# Shaping a nanobody to a RelE/ParE family toxin

The surface this nanobody covers combines a helical face with a short strand near the target's N terminus. CDR2 lies against the helices, CDR3 meets the strand, and CDR1 sits at the rim. The target is a RelE/ParE family toxin from a type II toxin-antitoxin system of Paraburkholderia.

Target sequence: MVQMKCKLLILEEAQEDTKDLRRYILKSFGAETWKQTSAQLANTFGNIRQFPQSGYVPAELSDFGGLNFREALSGQNRVIYEVRDGTIYIHVVTDTRRDLRTLLQKRLLRSR

Starting nanobody: QVQLQESGGGLVQPGGSLRLSCAASGRTFSGYAMSWFRQAPGKEREFVATASQLEGLPFYADSVQGRFTVSRDNAKNTVYLQMNSLKPEDTAVYYCAIGRAITTSTDYDYWGQGTQVTVSS

Co-folded model of the target and the binder:
């Protein structure tokens, strides 16, 4: 399979999400858990770059047709991304156990 | 003016190690991807590794996975490449590149002049 030369753009909010996640994991679970989490995230981003259409529509956004947002699971974390013109935009990196319906709707719709 | 300066290249025996550095100046790059590429004579420039803007979360080419470690220090505006278990096929000029997107293509905004790594068999 010829690999598409998709760009991966990490939006500022996703960068901040990852800083928060790292801080939380280091404090609560330690460096080995962060090493494992980092490896899982790296693998997830690799899969997104290779198969950008393989993610699911996030349940919190299912009522908003015409949006091209997708979700990939990475262990205990959700990665919310958008595919647009051969570029993959990373919008959210957050824990799967959080109910983020309102935040995701506001963050993703407001950035429009 | 933005400038990228690679250092740390040299001659090493197979199985050896080298650590490359690339110091950026002219602006801060904390929100950017910092990548390494390499080019052997007669070959196209190829992707090696990225220290991403996601807390340095790394991406590697398959050929270097497990042998190379990329990292960054945002306070020093510097990206590093620790190269272990070096092989003759790692011989190349190594370039650092900085851009907003992570890509294996050469579509990056800023490039260094390169540092030679030679692994003699």
């Amino acid at each position: 399979m010829v690999q598409m030369k998709c760009k991966l753009l990490i939006l500022e909010e996703a960068q901040e999400d990852t800083k928060d996640l790292r801080r939380y994991i280091l404090k609560s679970f330690g460096a080995e858990t962060w090493k494992q989490t980092s490896a899982q995230l790296a693998n997830t981003f690799g899969n997104i770059r290779q198969f950008p259409q393989s993610g699911y529509v996030p349940a919190e956004l299912s009522d908003f047709g015409g949006l091209n947002f997708r979700e990939a699971l990475s262990g205990q974390n959700r990665v919310i991304y958008e595919v647009r013109d051969g570029t993959i935009y990373i919008h959210v990196v957050t824990d799967t156990r959080r109910d983020l319906r309102t935040l995701l709707q506001k963050r993703l719709l407001r950035s429009r | 003016q933005v400038q990228l300066q690679e250092s740390g290249g040299g001659l090493v025996q197979p199985g050896g190690s080298l650590r490359l550095s690339c110091a950026a100046s002219g602006r801060t790059f904390s929100g950017y991807a910092m990548s390494w590429f390499r080019q052997a004579p007669g070959k196209e420039r190829e992707f090696v590794a990225t220290a991403s803007q996601l807390e340095g979360l790394p991406f590697y080419a398959d050929s270097v996975q497990g042998r190379f470690t990329v990292s960054r220090d945002n306070a020093k505006n510097t990206v590093y490449l620790q190269m272990n278990s070096l092989k003759p096929e790692d011989t190349a000029v190594y370039y650092c590149a900085i851009g907003r997107a992570i890509t294996t293509s050469t579509d990056y905004d800023y490039w260094g002049q390169g540092t030679q790594v030679t692994v003699s068999s």

Every structure and binding outcome here is computed, not measured. Numbering runs sequentially along each chain, with no antibody scheme. Mutations are always in the binder, and each design is compared with the working design, the best one so far.

## CDR2 on the helical face

The first design carries Leu57Ile. The original leucine rests on the target's Leu41, Ala42 and Phe45. With this mutation, the binder is predicted to hold the target more firmly. Isoleucine keeps those partners and adds target Ser38, although binder Gln53 and Glu55 shed some contacts. Branching close to the backbone may suit this stretch of helix. This becomes the working design.

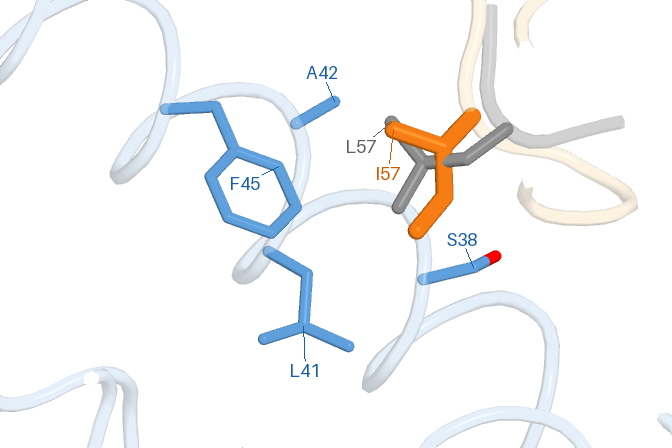
Leu57Ile beside target Ser38, Leu41, Ala42 and Phe45, with the old side chain gray, the new one orange and target residues blue. Only one of the repeated predictions is pictured each time, with dashes for its possible hydrogen bonds; the text counts only contacts that most of the models share.

Next door, Pro58Thr replaces a proline that only grazes target Ala42. Provided this mutation is present, the binder's hold is expected to tighten. Threonine makes the same faint contact, so the interface does not explain the gain; a less constrained backbone is one possibility. The mutation is kept.

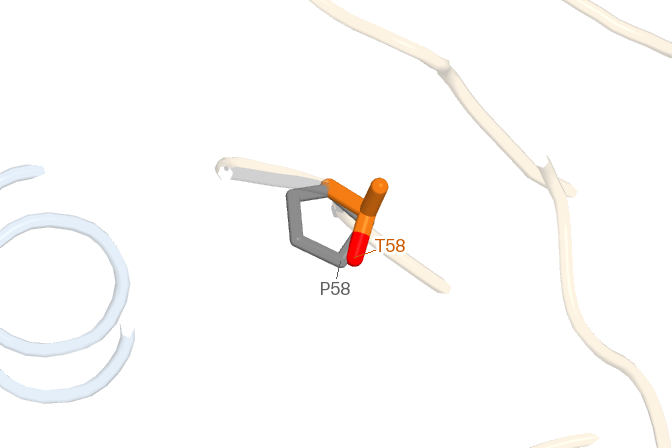
Pro58Thr, with no target residue near enough to be drawn.

Phe59Ile changes a ring that lies against target Leu8 and Phe45. There is reason to expect weaker binding. Isoleucine loses both partners and merely brushes target Arg49, suggesting that hydrophobicity is not enough without the ring's reach and shape. Phe59 stays.

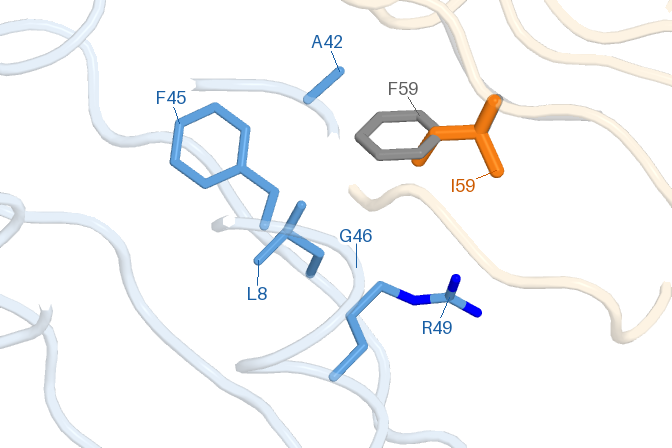
Phe59Ile with target Leu8, Ala42, Phe45, Gly46 and Arg49.

## The rim in CDR1 and CDR3

Gly31Met adds a side chain where the binder only skims target Gln15. The variant is predicted to bind about as well as before. Methionine meets target Glu12 and the backbone of binder Ser30 hydrogen-bonds to Gln15, but binder Gln53 loses its contact there. These changes may cancel, and the mutation is not kept.

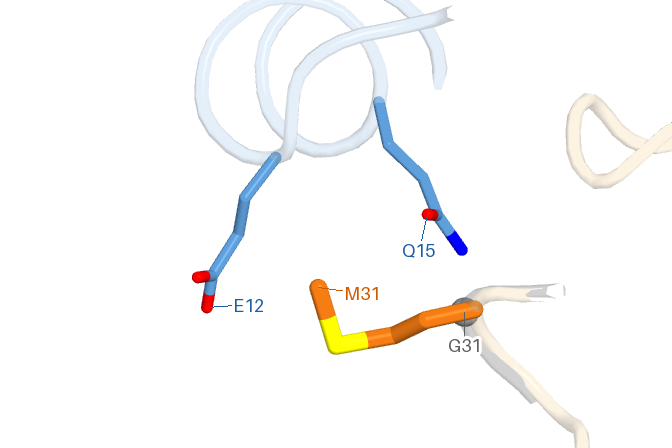
Gly31Met with target Glu12 and Gln15.

Asp107Asn removes the charge from a residue that forms a salt bridge with target Lys7. The modelled interaction is essentially unaffected. Asparagine hardly reaches the lysine, so the ion pair seems to add little, as is common where water competes for both charges. Asp107 remains.

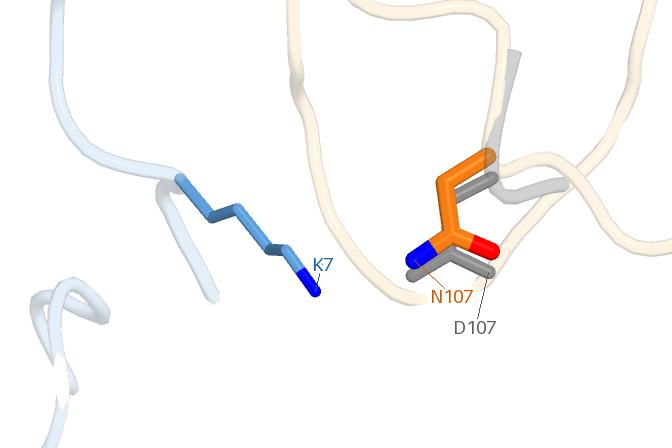
Asp107Asn with target Lys7.

## The CDR2 tip and the strand

The next design combines Gly56Trp and Ala101Ser. The glycine lightly contacts target Ser38, and the alanine grazes target Leu8 and Leu9. With both mutations, the binder is predicted to hold much less firmly. Tryptophan meets target Thr18, Trp34 and Ser38, and serine meets Lys7, but binder Ile57 leaves Ser38 and Leu41, and binder Glu55 stops resting on Arg22. The large ring may pry the loop away, though neither mutation is isolated. Both are dropped.

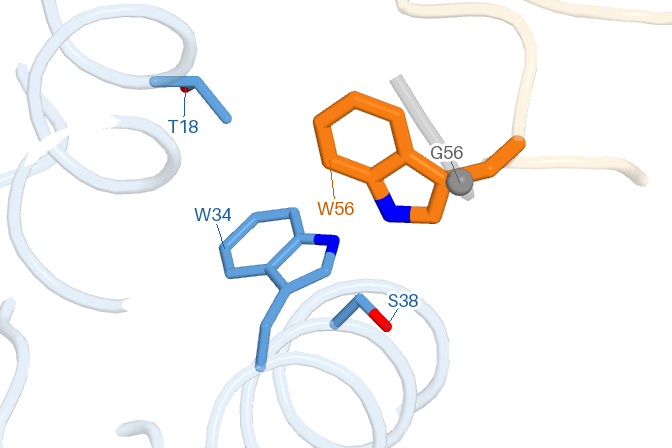
Gly56Trp with target Thr18, Trp34 and Ser38.

Leu54Asn comes with Ala101Glu. The leucine nestles among target Ile10, Gln15, Thr18 and Phe45, while the alanine again has only faint strand contacts. With this pair present, the predicted hold loosens sharply. Asparagine hydrogen-bonds to the Gln15 backbone but loses Ile10 and Phe45, and glutamate forms a salt bridge with target Lys7. New polar bonds probably cannot repay the lost hydrophobic burial, although either mutation could be responsible. Neither is kept.

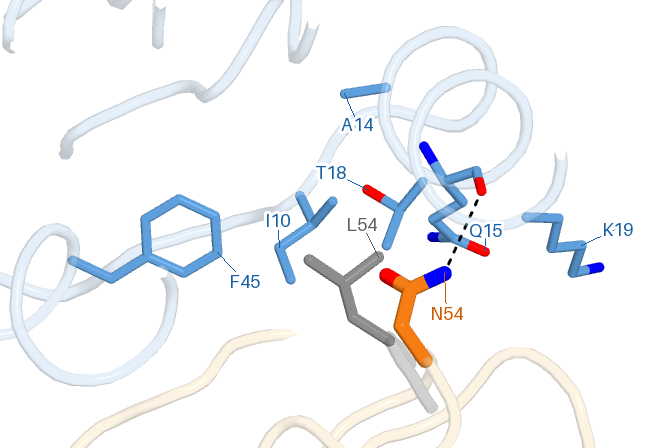
Leu54Asn with target Ile10, Ala14, Gln15, Thr18, Lys19 and Phe45.

Leu54Phe alters the same leucine on its own. There is reason to expect far weaker binding. No reliable bound arrangement emerges, and a plausible inference is that the rigid ring does not fit the hollow between target Ile10, Thr18 and Phe45. The design is set aside.

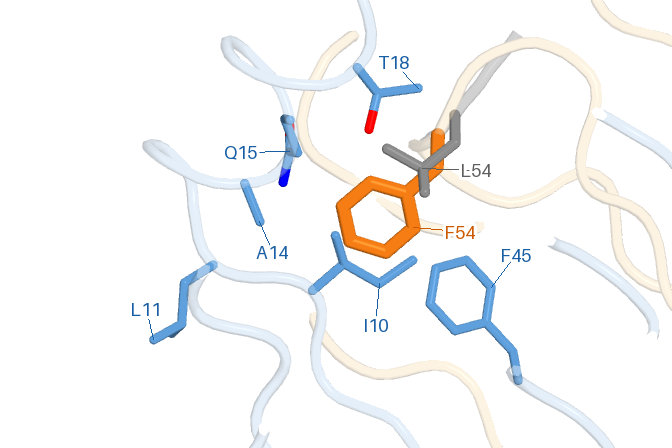
Leu54Phe laid onto the earlier design's pose, with target Ile10, Leu11, Ala14, Gln15, Thr18 and Phe45.

Another design pairs Leu54Ile, in that hollow, with Ile57Thr, where isoleucine covers target Ser38, Leu41, Ala42 and Phe45. This binder is predicted to bind better. Ile54 gives up target Gln15 but keeps Ile10, Thr18 and Phe45 and reaches Trp34 and Leu41. Thr57 keeps its nonpolar partners and hydrogen-bonds to the Ser38 backbone.

The residues between them also engage: binder Glu55 hydrogen-bonds to target Trp34, and the Gly56 backbone to target Ser38. Although binder Phe59 and Ile102 lose packing against target Leu8, the loop appears better seated on the helices. The credit belongs to the pair, and both mutations enter the working design.

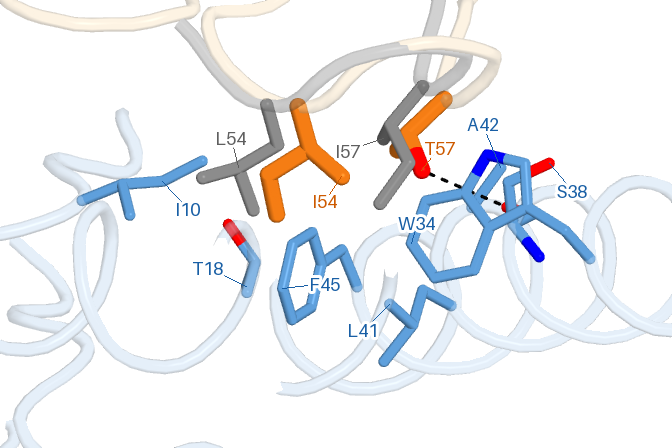
Leu54Ile and Ile57Thr with target Ile10, Thr18, Trp34, Ser38, Leu41, Ala42 and Phe45.

## Around the target's Gln15 and Lys7

Gln53Tyr replaces a glutamine that leans on target Gln15. The predicted interaction suffers greatly. The model finds no dependable placement for the binder, perhaps because an aromatic ring is too bulky here. Gln53 stays.

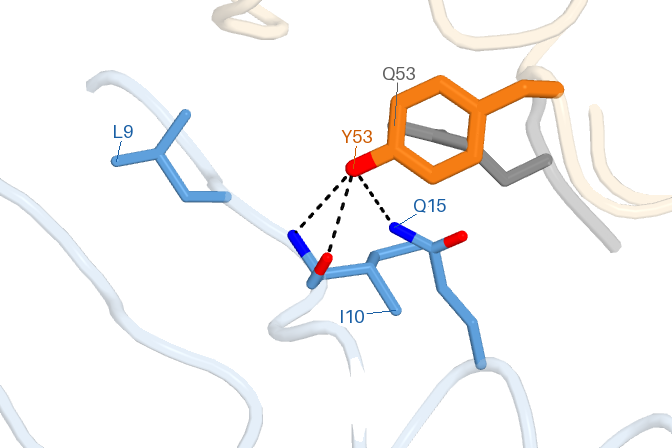
Gln53Tyr with target Leu9, Ile10 and Gln15.

Gly31Tyr changes a glycine whose backbone now hydrogen-bonds to target Gln15. With this mutation, the binder is predicted to hold about as firmly. Tyrosine preserves that bond, lies against target Glu12 and Gln15, and hydrogen-bonds to Glu16. As with methionine, extra contacts at this rim seem to add little. Gly31 is retained.

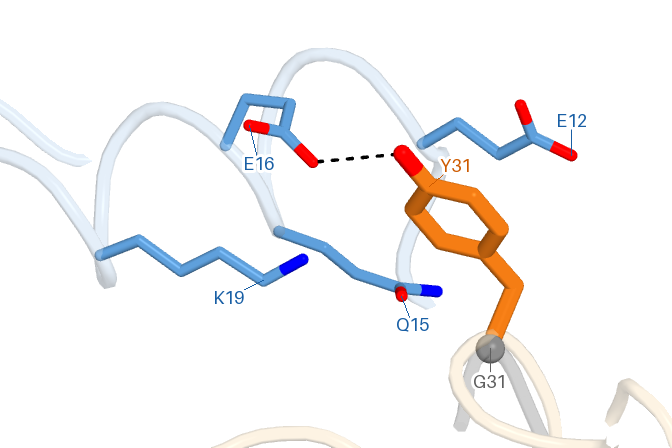
Gly31Tyr with target Glu12, Gln15, Glu16 and Lys19.

In CDR3, Arg100Thr accompanies Ala101Trp. The arginine grazes target Leu9, and the alanine sits against target Lys7. With both present, the hold is expected to loosen greatly. No trustworthy complex is obtained. Tryptophan might crowd the strand, or the arginine might be needed; this design cannot distinguish the two and is discarded.

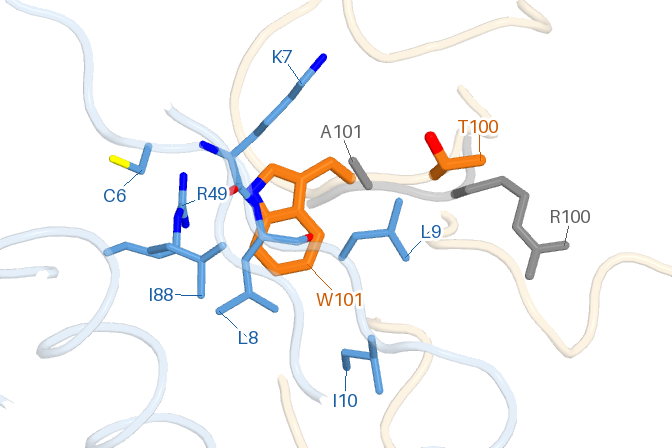
Ala101Trp and Arg100Thr laid onto the earlier design's pose, with target Cys6, Lys7, Leu8, Leu9, Ile10, Arg49 and Ile88.

Glu55Asp is combined with Thr103Asn. The glutamate forms a salt bridge with target Arg22 and hydrogen-bonds to Trp34, while the threonine contacts target Lys7. There is reason to expect much weaker binding. The binder's position becomes uncertain. Aspartate keeps the charge but may be too short to serve both partners, though Thr103Asn could also contribute. Neither is adopted.

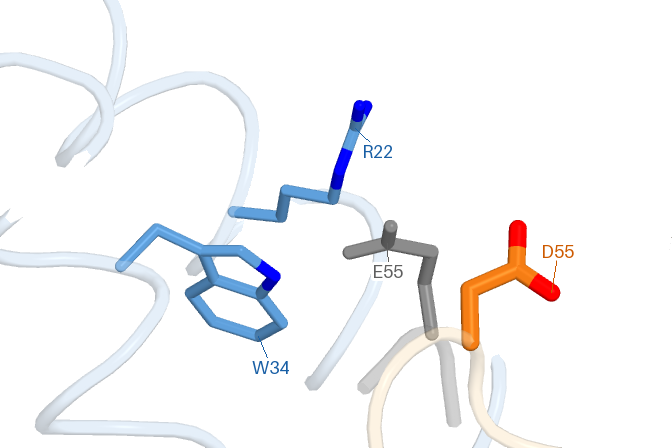
Glu55Asp laid onto the earlier design's pose, with target Arg22 and Trp34.

Arg100Met changes only the arginine that brushes target Leu9. The variant is predicted to bind far worse, with no well-defined complex. So slight a contact does not explain the result. Arginine may support the loop's shape or complement nearby negative charge, and its loss could also account for the earlier CDR3 pair. Arg100 stays.

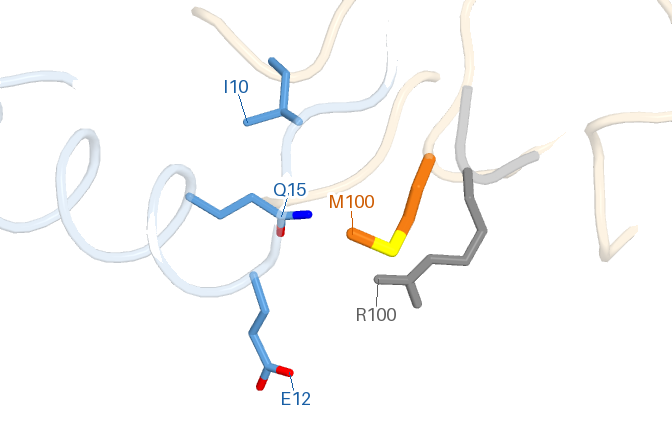
Arg100Met with target Ile10, Glu12 and Gln15.

Ser30Asp puts a charge where serine has only a glancing contact with target Gln15. The computed interaction is largely unaffected. Aspartate finds no consistent partner and probably faces solvent. The working design is unchanged.

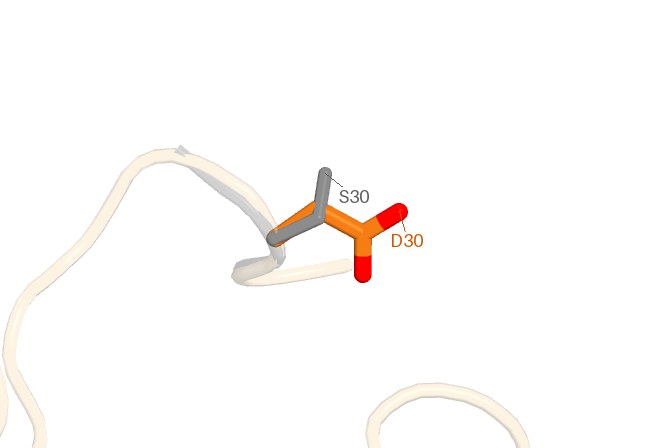
Ser30Asp, with no target residue near enough to be drawn.

Gly31Ser and Gln53Arg alter two neighbours of target Gln15, the glycine bonded through its backbone and the glutamine resting against it. With these mutations, the binder is predicted to hold far less firmly. No convincing binding mode appears. Since position 31 accepts larger residues and position 53 does not accept tyrosine, the arginine is the likelier cause, but it is not tested alone. Both are dropped.

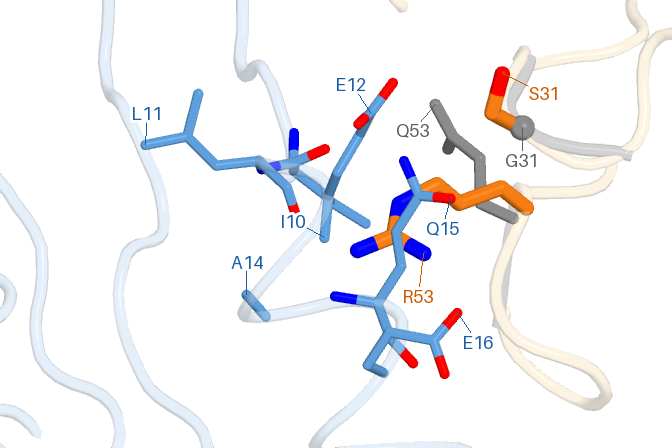
Gln53Arg and Gly31Ser laid onto the earlier design's pose, with target Ile10, Leu11, Glu12, Ala14, Gln15 and Glu16.

## CDR2 beside the target's Trp34 and Phe45

Gly56Asn replaces the glycine whose backbone hydrogen-bonds to target Ser38. Provided this mutation is present, the predicted hold loosens markedly. Asparagine only skims Trp34 and Ser38, binder Glu55 loses its bonds to Trp34, and binder Thr57 leaves target Leu41. Together with the tryptophan variant, this suggests that the turn needs glycine's small size or backbone freedom. Gly56 stays.

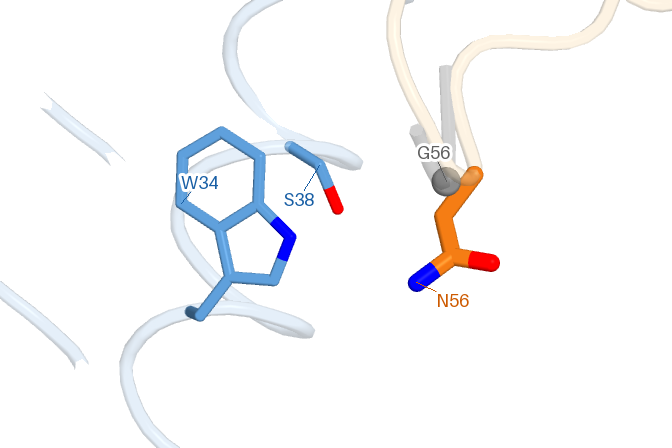
Gly56Asn with target Trp34 and Ser38.

Glu55Tyr removes the carboxylate from the residue that links target Arg22 and Trp34. There is reason to expect far weaker binding. Tyrosine makes no lasting contact, and the binder shifts, losing the bond from its Gly31 to target Gln15 and the contact of its Thr57 with target Leu41. Glutamate's charge and reach probably help position the whole loop, and it is retained.

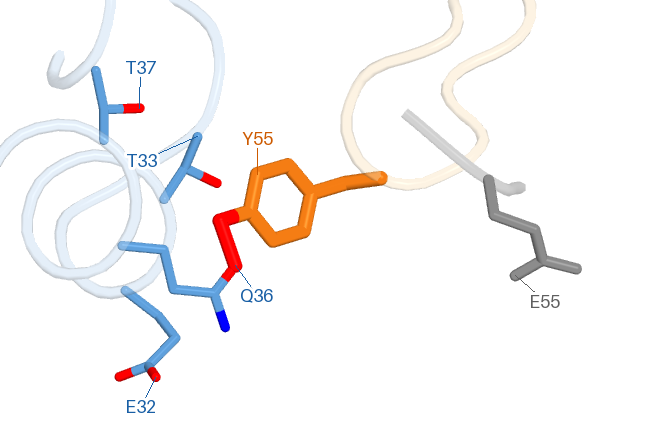
Glu55Tyr with the old binder laid onto the new pose, showing target Glu32, Thr33, Gln36 and Thr37.

Phe59His changes the ring that now lies on target Ala42 and Phe45. The variant is predicted to bind far worse, and the model cannot place it with confidence. Histidine is aromatic but smaller and more polar. Taken with the isoleucine result, this suggests a need for a ring that is both broad and nonpolar. Phe59 stays.

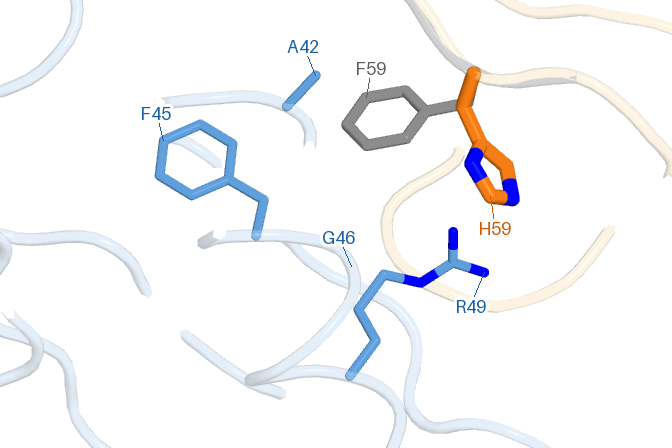
Phe59His laid onto the earlier design's pose, with target Ala42, Phe45, Gly46 and Arg49.

## What the target favors

The best design overall carries Leu54Ile, Leu57Thr and Pro58Thr. It is predicted to bind far better than the starting nanobody, and its interface is modelled with confidence.

Final nanobody: QVQLQESGGGLVQPGGSLRLSCAASGRTFSGYAMSWFRQAPGKEREFVATASQIEGTTFYADSVQGRFTVSRDNAKNTVYLQMNSLKPEDTAVYYCAIGRAITTSTDYDYWGQGTQVTVSS

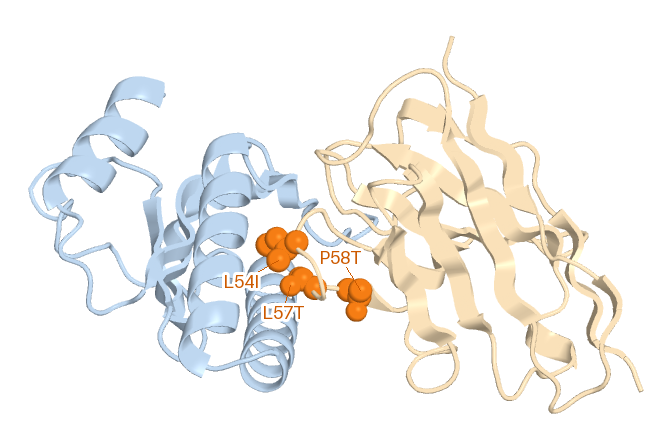
The final complex, with the target pale blue, the binder pale orange and the side chains that differ from the start as orange spheres.

The predictions favor a close-fitting CDR2 over the hydrophobic patch around target Phase45's helix face, formed by Ile10, Trp34, Leu41 and Phe45. They favor an aliphatic residue at binder position 54, best as isoleucine paired with Thr57, whose small branched side chain can both pack and hydrogen-bond. Position 55 suits glutamate, spanning target Arg22 and Trp34; position 56 suits glycine, close to target Ser38; and position 59 suits phenylalanine. Threonine is preferred to proline at 58.

Around this core, the predictions favor keeping binder Gln53 and Arg100, and every improved design retains the backbone hydrogen bond from binder Ile102 to target Leu8. Binder positions 30, 31 and 107 tolerate the substitutions tried but gain nothing. The changes to avoid are added bulk at 53, 54 or 56, loss of the carboxylate at 55, and a smaller or more polar side chain at 59.